# Substitutions in a minibinder against flagellar protein FlhE

Target, FlhE from Azospirillum palustre: MENIGMTFGIKKMAAVATAALTFAAVASAANAAAWSSQGYGTIMYQTNWVYWGTTIQPVGSIPATATISSLSWSISSSSSQPAYNAGKRYRLCHNTKSGTCVDTSSPSGSSSVFNGYAANKPFQIGTFVSYSSTVSMTPTINVGTEQVIVNYNY

Starting minibinder: SITIEFPQEITNLSKKKHRYESELYVFDKDKLLDKFVDRFTLSPGASAHLENYFRNKGSKKLNLEIKVYRYKGKKRKKVKEQKVKVDLN

Predicted complex (target, then binder):
């Protein structure tokens, strides 16, 4: 209706794909686009230990020349004792855990820290509790959904 | 529990670059189970490719609502709404 195209699909264990094709009216050279996907974290058992979530792969055909113009993230996790909750940290990594990483204390937000980096690379998120000593946490912290939204130019 | 993926492609068919927000709501009957929000900027003809993952904990039928908004400054205008019923049996 308002010059927007959308396709929507549903995938379950044995994938069911639904595609609706939309037509671009008249495109100038496109220079801003995006992809968004998720990974899953794991259980954090002790403080001062990095727990790695699953790899977050790009979605769609991302041009090889595409560079990141903004990263947004959203990470869910369960609660533990107040001192441990206060110590939660999130390691955001471009090109998986072996790539370039930055740490934040915010479970959600946006940043320019990866601007100029290749947009066609996966992300990976580590989580940890920063604390004065390495101790087992009771209760443990379950890290759930780890979402990234990559805005890019090409 | 079973993970269900909702792949989406949203394309700017207008002649100007716009900022968008896509919201996906997942209901069992009238109970909201999850909500996904994606914000992005698209040039004319460009697309956002989204995958939202929902962890189903026993619902047999889901009602999905997708709402797409376009921003002008801090104001937003809904430019698409779609409702989808999913039978998981």
């Amino acid at each position: 209706m308002e010059n927007i195209g959308m396709t929507f699909g549903i995938k379950k264990m044995a994938a069911v794909a639904t595609a609706a094709l939309t037509f671009a009216a008249v495109a100038s050279a496109a220079n801003a686009a995006a992809w968004s996907s998720q990974g899953y974290g794991t259980i954090m058992y002790q403080t001062n230990w990095v727990y790695w979530g699953t790899t977050i792969q790009p979605v769609g055909s991302i041009p090889a020349t595409a560079t990141i113009s903004s990263l947004s993230w959203s990470i869910s996790s369960s609660s533990s004792q107040p001192a441990y909750n206060a110590g939660k940290r999130y390691r955001l990594c471009h090109n998986t855990k072996s790539g370039t990483c930055v740490d934040t204390s915010s479970p959600s937000g946006s940043s320019s820290v990866f601007n100029g980096y290749a947009a066609n690379k996966p992300f990976q998120i580590g989580t940890f509790v920063s604390y004065s000593s390495t101790v087992s946490m009771t209760p443990t912290i379950n890290v759930g959904t780890e979402q990234v939204i990559v805005n890019y130019n090409y | 529990s079973i993970t269900i993926e909702f792949p989406q492609e949203i394309t700017n068919l207008s002649k100007k670059k716009h900022r968008y927000e896509s919201e996906l709501y997942v209901f069992d009957k009238d109970k909201l189970l999850d909500k996904f929000v994606d914000r992005f900027t698209l040039s004319p003809g460009a697309s956002a490719h989204l995958e939202n993952y929902f962890r189903n904990k026993g619902s047999k039928k889901l009602n999905l609502e997708i709402k797409v908004y376009r921003y002008k400054g801090k104001k937003r205008k809904k430019v698409k709404e779609q409702k989808v019923k999913v039978d998981l049996n």

All structures and binding outcomes described here were computed, and none was measured in an experiment.

## Binder strands 1, 3 and 4

The first variant, P7Y, ranked about level with its parent, the starting design. Like proline, tyrosine kept a backbone hydrogen bond with target G9, while exchanging contact with target K11 for V59. The main chain may have mattered more here than the side chain. P7 was retained.

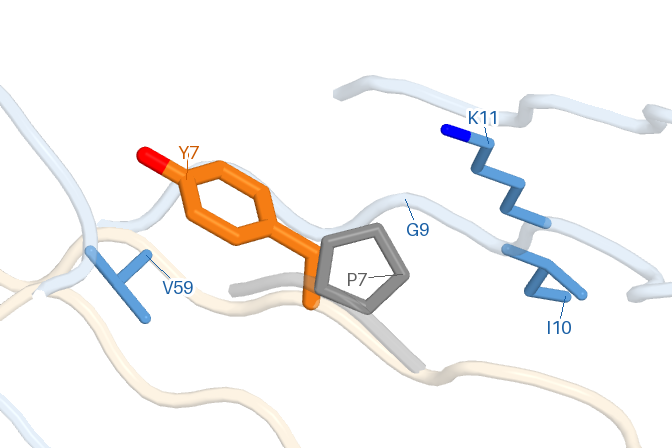
P7Y near target G9, I10, K11 and V59, with the old side chain gray, the new one orange and target residues blue. Throughout, dashed lines are the polar contacts of just the one model drawn; the description keeps to bonds found in a majority of the models.

With D38A, predicted binding was stronger. The aspartate in strand 3 had hydrogen-bonded to target S36 and Q147 and rested against I149; alanine kept only the I149 contact. Those bonds may not have repaid the cost of stripping water from a charged group beside a hydrophobic residue. This variant became the parent.

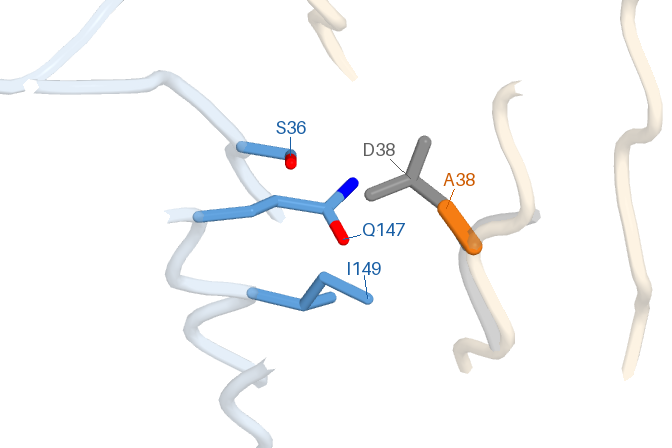
D38A beside target S36, Q147 and I149.

L42E lowered predicted affinity sharply and was discarded. Leucine had lain against target A33, whereas glutamate only grazed A32, and binder S47 lost its backbone hydrogen bond with target A34. A carboxylate probably suited this alanine stretch poorly and disturbed the neighboring strand pairing.

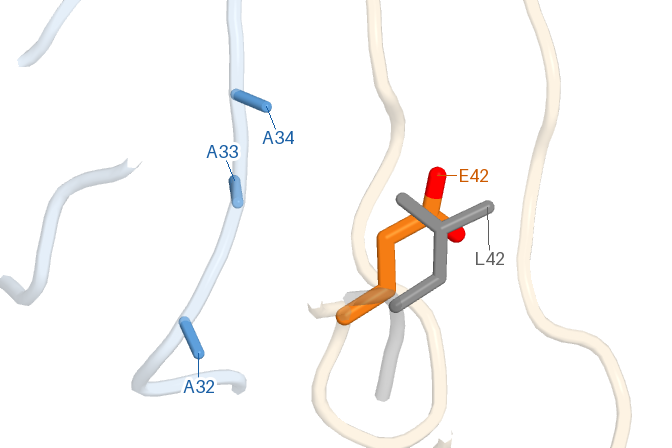
L42E with target A32, A33 and A34.

The E51R variant ranked higher and replaced the parent. In strand 4, arginine preserved the backbone pairing with target S36 and the packing against S37 and V59, but lacked glutamate's hydrogen bond to S37. No new contact explained the gain, though the longer, positively charged side chain may have fitted this surface better.

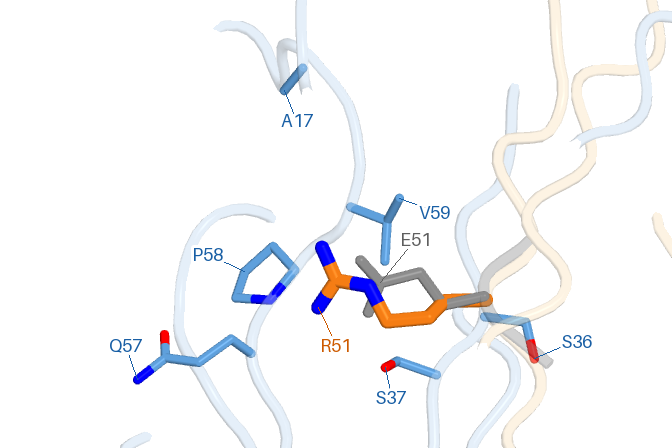
E51R among target S36, S37, Q57, P58 and V59.

Combining T3V, E5I, S43V and A48V made predicted binding much weaker, and the complex could not be modelled with confidence. In the parent, binder T3 and E5 had met target M13 and K11, S43 had hydrogen-bonded to the target A32 backbone, and A48 had touched target A34. Without a reliable structure, the loss could not be traced to any one substitution. None was kept.

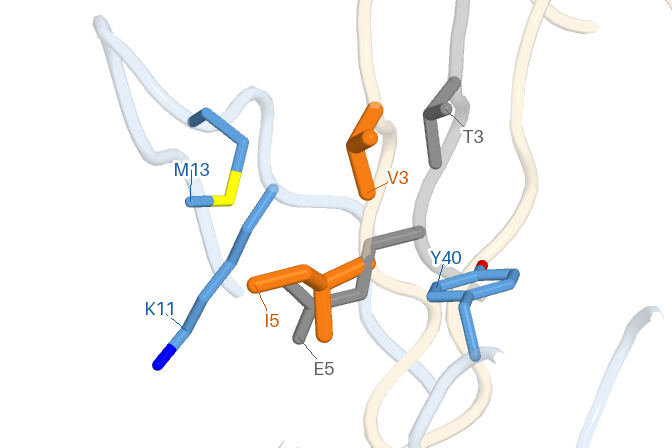
E5I and T3V, shown with target K11, M13 and Y40.

## Side chains near target I4, M6, F8 and S36

V79I left predicted affinity essentially unchanged. Valine in strand 6 had touched target E2 and I4, and isoleucine touched only I4. Elsewhere, binder Q8 reached target M6 while binder V84 left target F8. The extra carbon appeared to reshuffle the packing without improving it, and the parent stood.

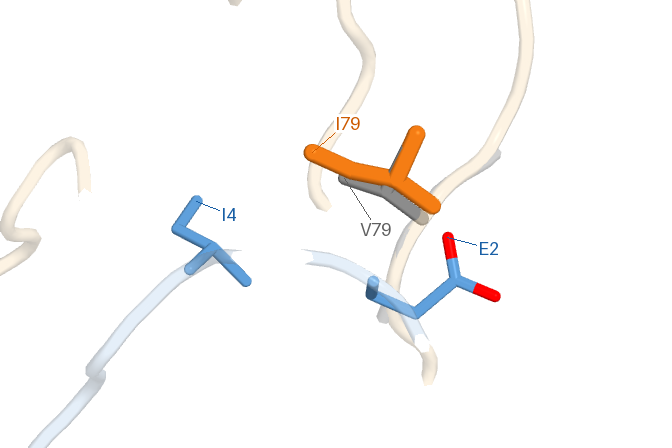
V79I next to target E2 and I4.

L50N also ranked alongside the parent. Asparagine hydrogen-bonded to target S36, which leucine had only brushed, and binder R39 gained a backbone hydrogen bond to target N151. Such bonds may merely have replaced ones to water. L50 stayed.

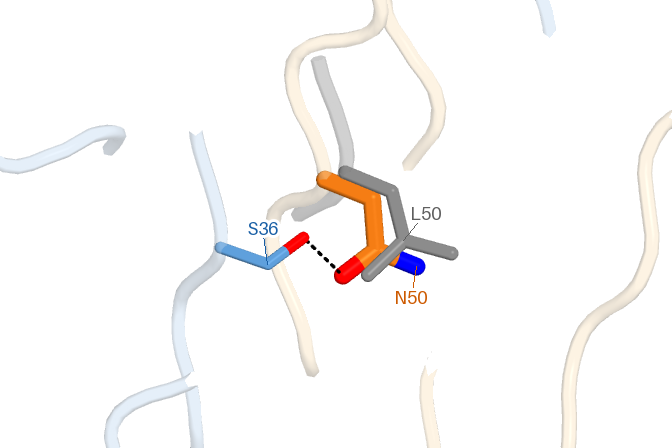
L50N facing target S36.

Together, Q8R, E9K, H49Y and I66P made little difference to predicted binding and were not adopted. Each new residue kept its predecessor's target partners: F8 for binder position 8, the T7 backbone for 9, A34, S36, V59 and G60 for 49, and M6 and F8 for 66. Binder R51 gained hydrogen bonds to target S37 and the Q57 backbone, and binder N52 bonded to target Q38, while binder F36 lost contact with it. Preserved backbone pairing may explain the tolerance, although opposing effects could have cancelled.

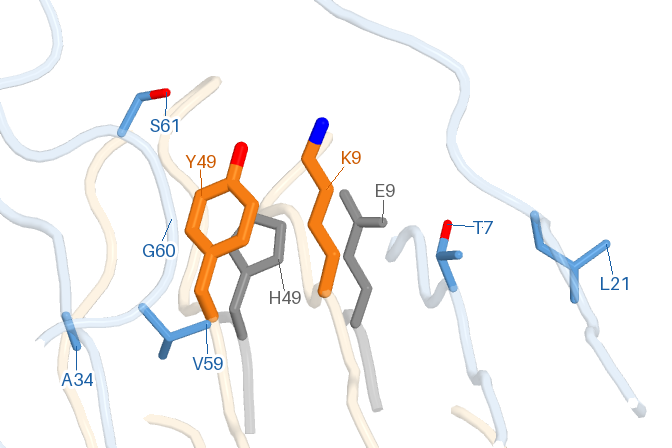
H49Y and E9K with target T7, A34, V59 and G60.

Predicted affinity held steady with Q82R. Glutamine and arginine both lay against target M6, and binder K80 added a contact with target I4. The aliphatic stem of either residue could presumably serve the methionine, with little to gain from a charge. The parent was unchanged.

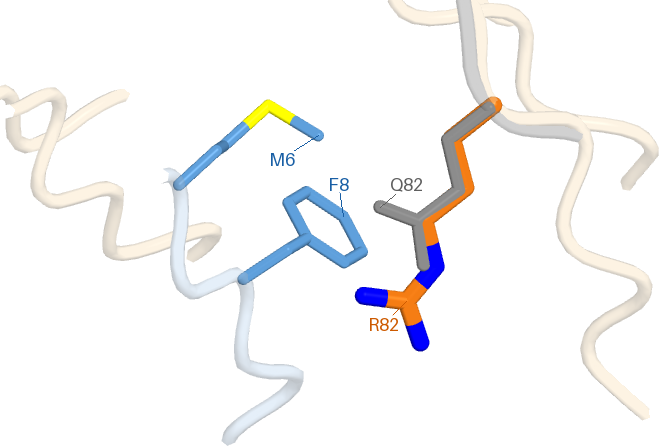
Q82R beside target M6 and F8.

## Pairing along binder strands 1 and 4

The variant carrying E5K, F6Q, S47L and A48V ranked far lower and was dropped. Binder K5 still paired with target K11, but Q6 kept only target F8 of phenylalanine's partners, losing I10, and binder Q8 lost its own contact with target F8. V48 still touched target A34, whereas L47 lost serine's backbone hydrogen bond to it, and the binder V37 backbone no longer bonded to target Q147. Thinner hydrophobic packing and loosened strand pairing were both plausible causes. A48V and a change at binder E5 had also featured in the earlier variant that could not be modelled confidently, but neither was tested alone.

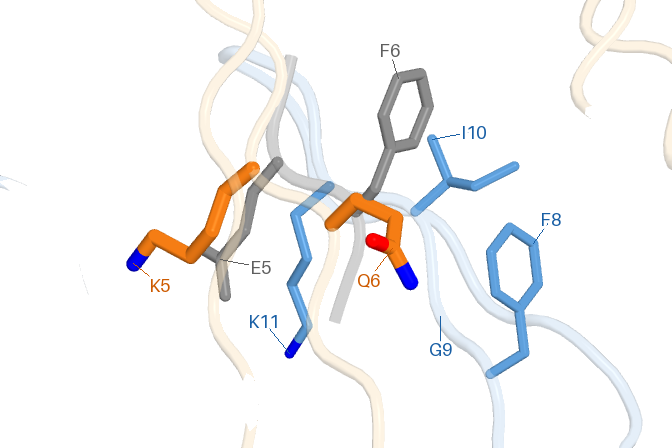
E5K and F6Q along target F8, G9, I10 and K11.

Predicted affinity rose with P7L, L13K, D30K and A46S, and all four entered the parent. Binder L7 kept the backbone bond with target G9 and now packed against target M13. In the loop after strand 1, K13 retained the backbone bond with target N3 and contact with I4 and G5, while binder position 30 had no consistent target contact before or after. S46 traded alanine's packing against target A33 for a hydrogen bond to target Y154.

The new contacts of L7 and S46 may have helped, but no substitution was isolated. Hydrogen bonds from binder R51 and N52 also appeared, though the same ones had earlier formed without any gain.

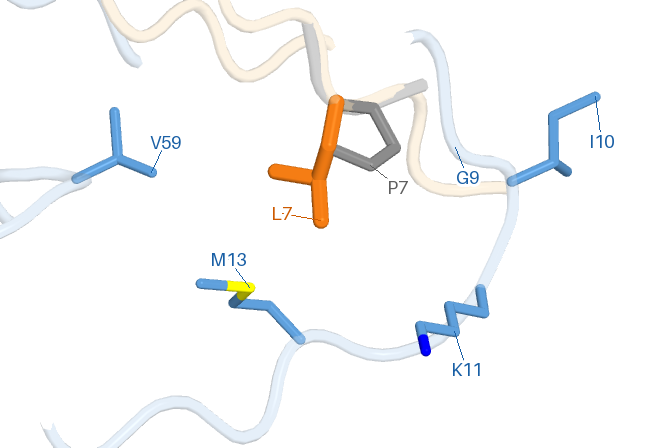
P7L near target G9, I10, K11, M13 and V59.

L50H ranked about the same as this new parent and was not carried forward. Histidine hydrogen-bonded to target S36, where leucine had made only glancing contact, and binder T3 and E5 gained backbone bonds with target M13 and K11. As with asparagine, a polar bond from position 50 brought no evident benefit.

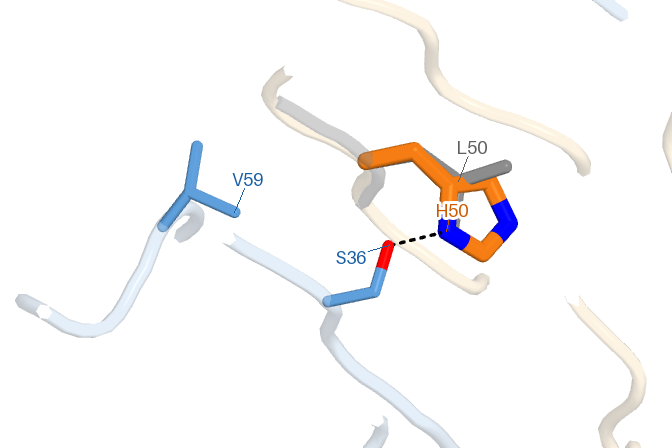
L50H with target S36 and V59.

## The target M6–F8 patch, binder strand 3 and the loops

With I66L, predicted binding was neither stronger nor weaker. Both isomers reached from strand 5 to target M6 and F8, suggesting that the position of the branch mattered little. Isoleucine was kept.

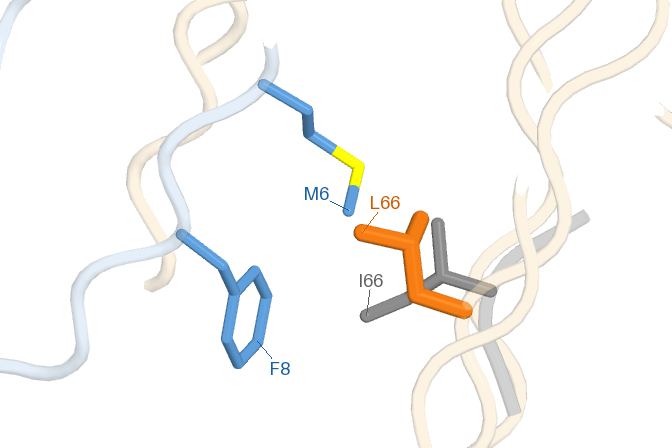
I66L against target M6 and F8.

S43E produced a large fall in predicted affinity and was rejected. In the loop between strands 3 and 4, glutamate kept the main-chain pairing with target A32 and contact with N31, but lost the bond from serine's hydroxyl to the A32 backbone. Binder S46 also lost its hydrogen bond to target Y154, and S47 its pairing with target A34. New contacts from binder T3 and E5 did not compensate. The small hydroxyl side chain probably seated this loop in a way that a longer, charged one could not.

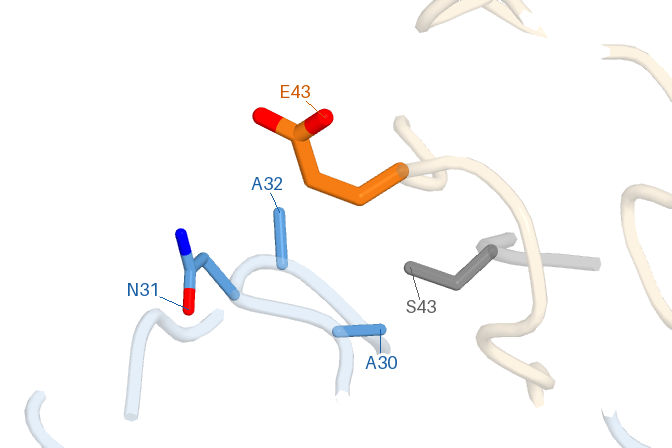
S43E beside target A30, N31 and A32.

The I66V variant was on a par with the parent, which remained in place. The binder shifted on the target, yet valine still reached target M6 and F8, so this patch seemed to accept a smaller hydrophobic residue too.

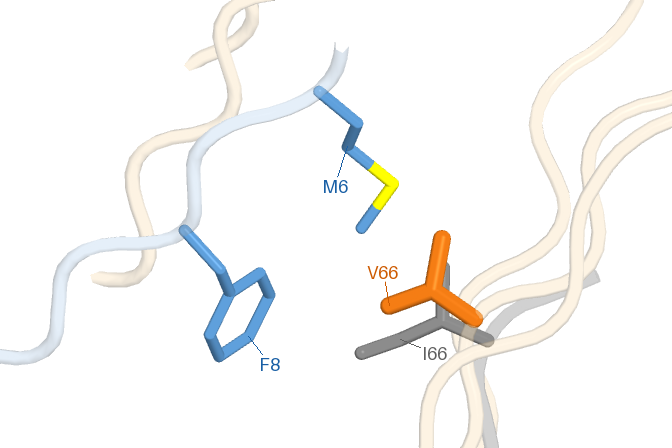
I66V with target M6 and F8.

F40Y scarcely altered predicted binding and was set aside. The binder's placement again shifted, but either ring lay against target A34. The added hydroxyl found no target partner, suggesting that the ring supplied the useful contact.

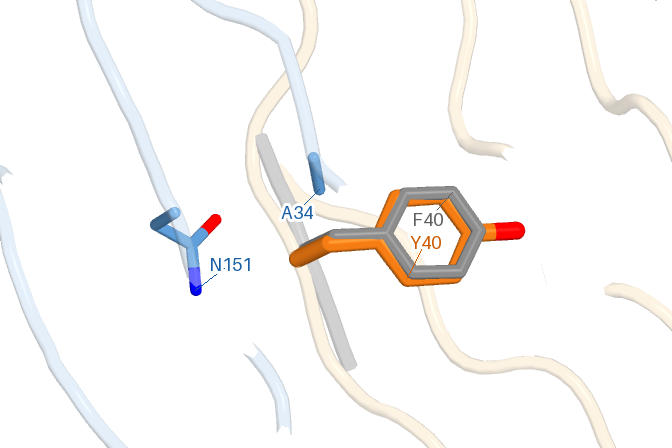
F40Y near target A34 and N151.

K13R, R39Q, Y53F and I66V together ranked close to the parent and were not retained. Binder R13 kept lysine's contacts and added packing against target N3, while Q39, like arginine, only skimmed target I149 and N151. F53 preserved the backbone bond to target Q38 and the packing against target Q38 and Y40, so tyrosine's hydroxyl appeared dispensable. Binder V66 again met target M6 and F8.

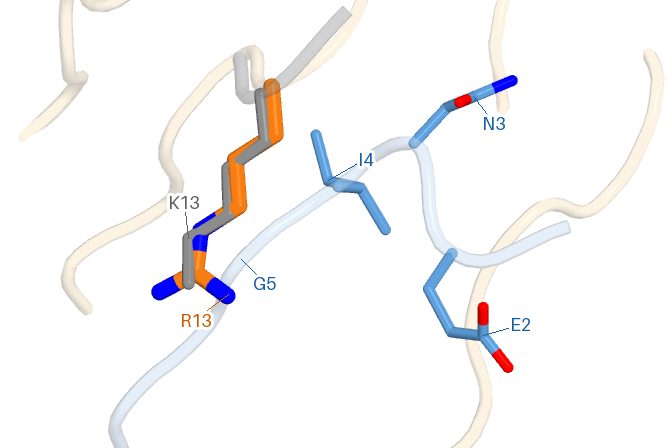
K13R alongside target E2, N3, I4 and G5.

## The assembled interface

The best design carried P7L, L13K, D30K, D38A, A46S and E51R. It ranked far higher than the starting design, and its interface was predicted with confidence.

Final minibinder: SITIEFLQEITNKSKKKHRYESELYVFDKKKLLDKFVARFTLSPGSSAHLRNYFRNKGSKKLNLEIKVYRYKGKKRKKVKEQKVKVDLN

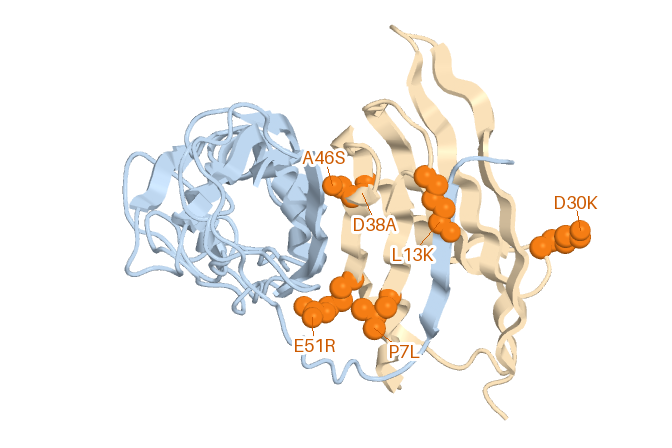
The whole final complex, with the target pale blue, the binder pale orange and side chains that differ from the start as orange spheres.

## What FlhE wants from a binder

The predictions favored backbone pairing along two stretches of the target. Binder positions 7, 9, 11 and 13 followed target G9 back to N3, while positions 43, 47, 49 and 51 followed target A32 to S36. The bond between binder position 47 and target A34 was lost in every much lower-ranked variant that could be modelled confidently.

Around target A32 to A34, the predictions favored hydrophobic leucine at binder position 42, small, hydrogen-bonding serine at 43, and either aromatic ring tested at 40. Alanine was preferred to aspartate at 38, beside target I149, and arginine to glutamate at 51. Binder F6, I10, Y20, L24, L64, I66, V79 and V84 covered target I4, M6 and F8 with hydrophobic side chains, whose exact shape mattered little at 66 and 79. Binder L7, K13, K30 and S46 were supported only as a group.

The clearest thing to avoid was glutamate at binder position 42 or 43, and the combinations that changed E5 and A48 together also called for caution. Adding a hydrogen bond from position 50 did not raise predicted affinity, whereas giving up those of D38 accompanied a gain. Overall, the predictions favored intact strand pairing, with uncharged side chains against the target's hydrophobic and alanine-rich surfaces.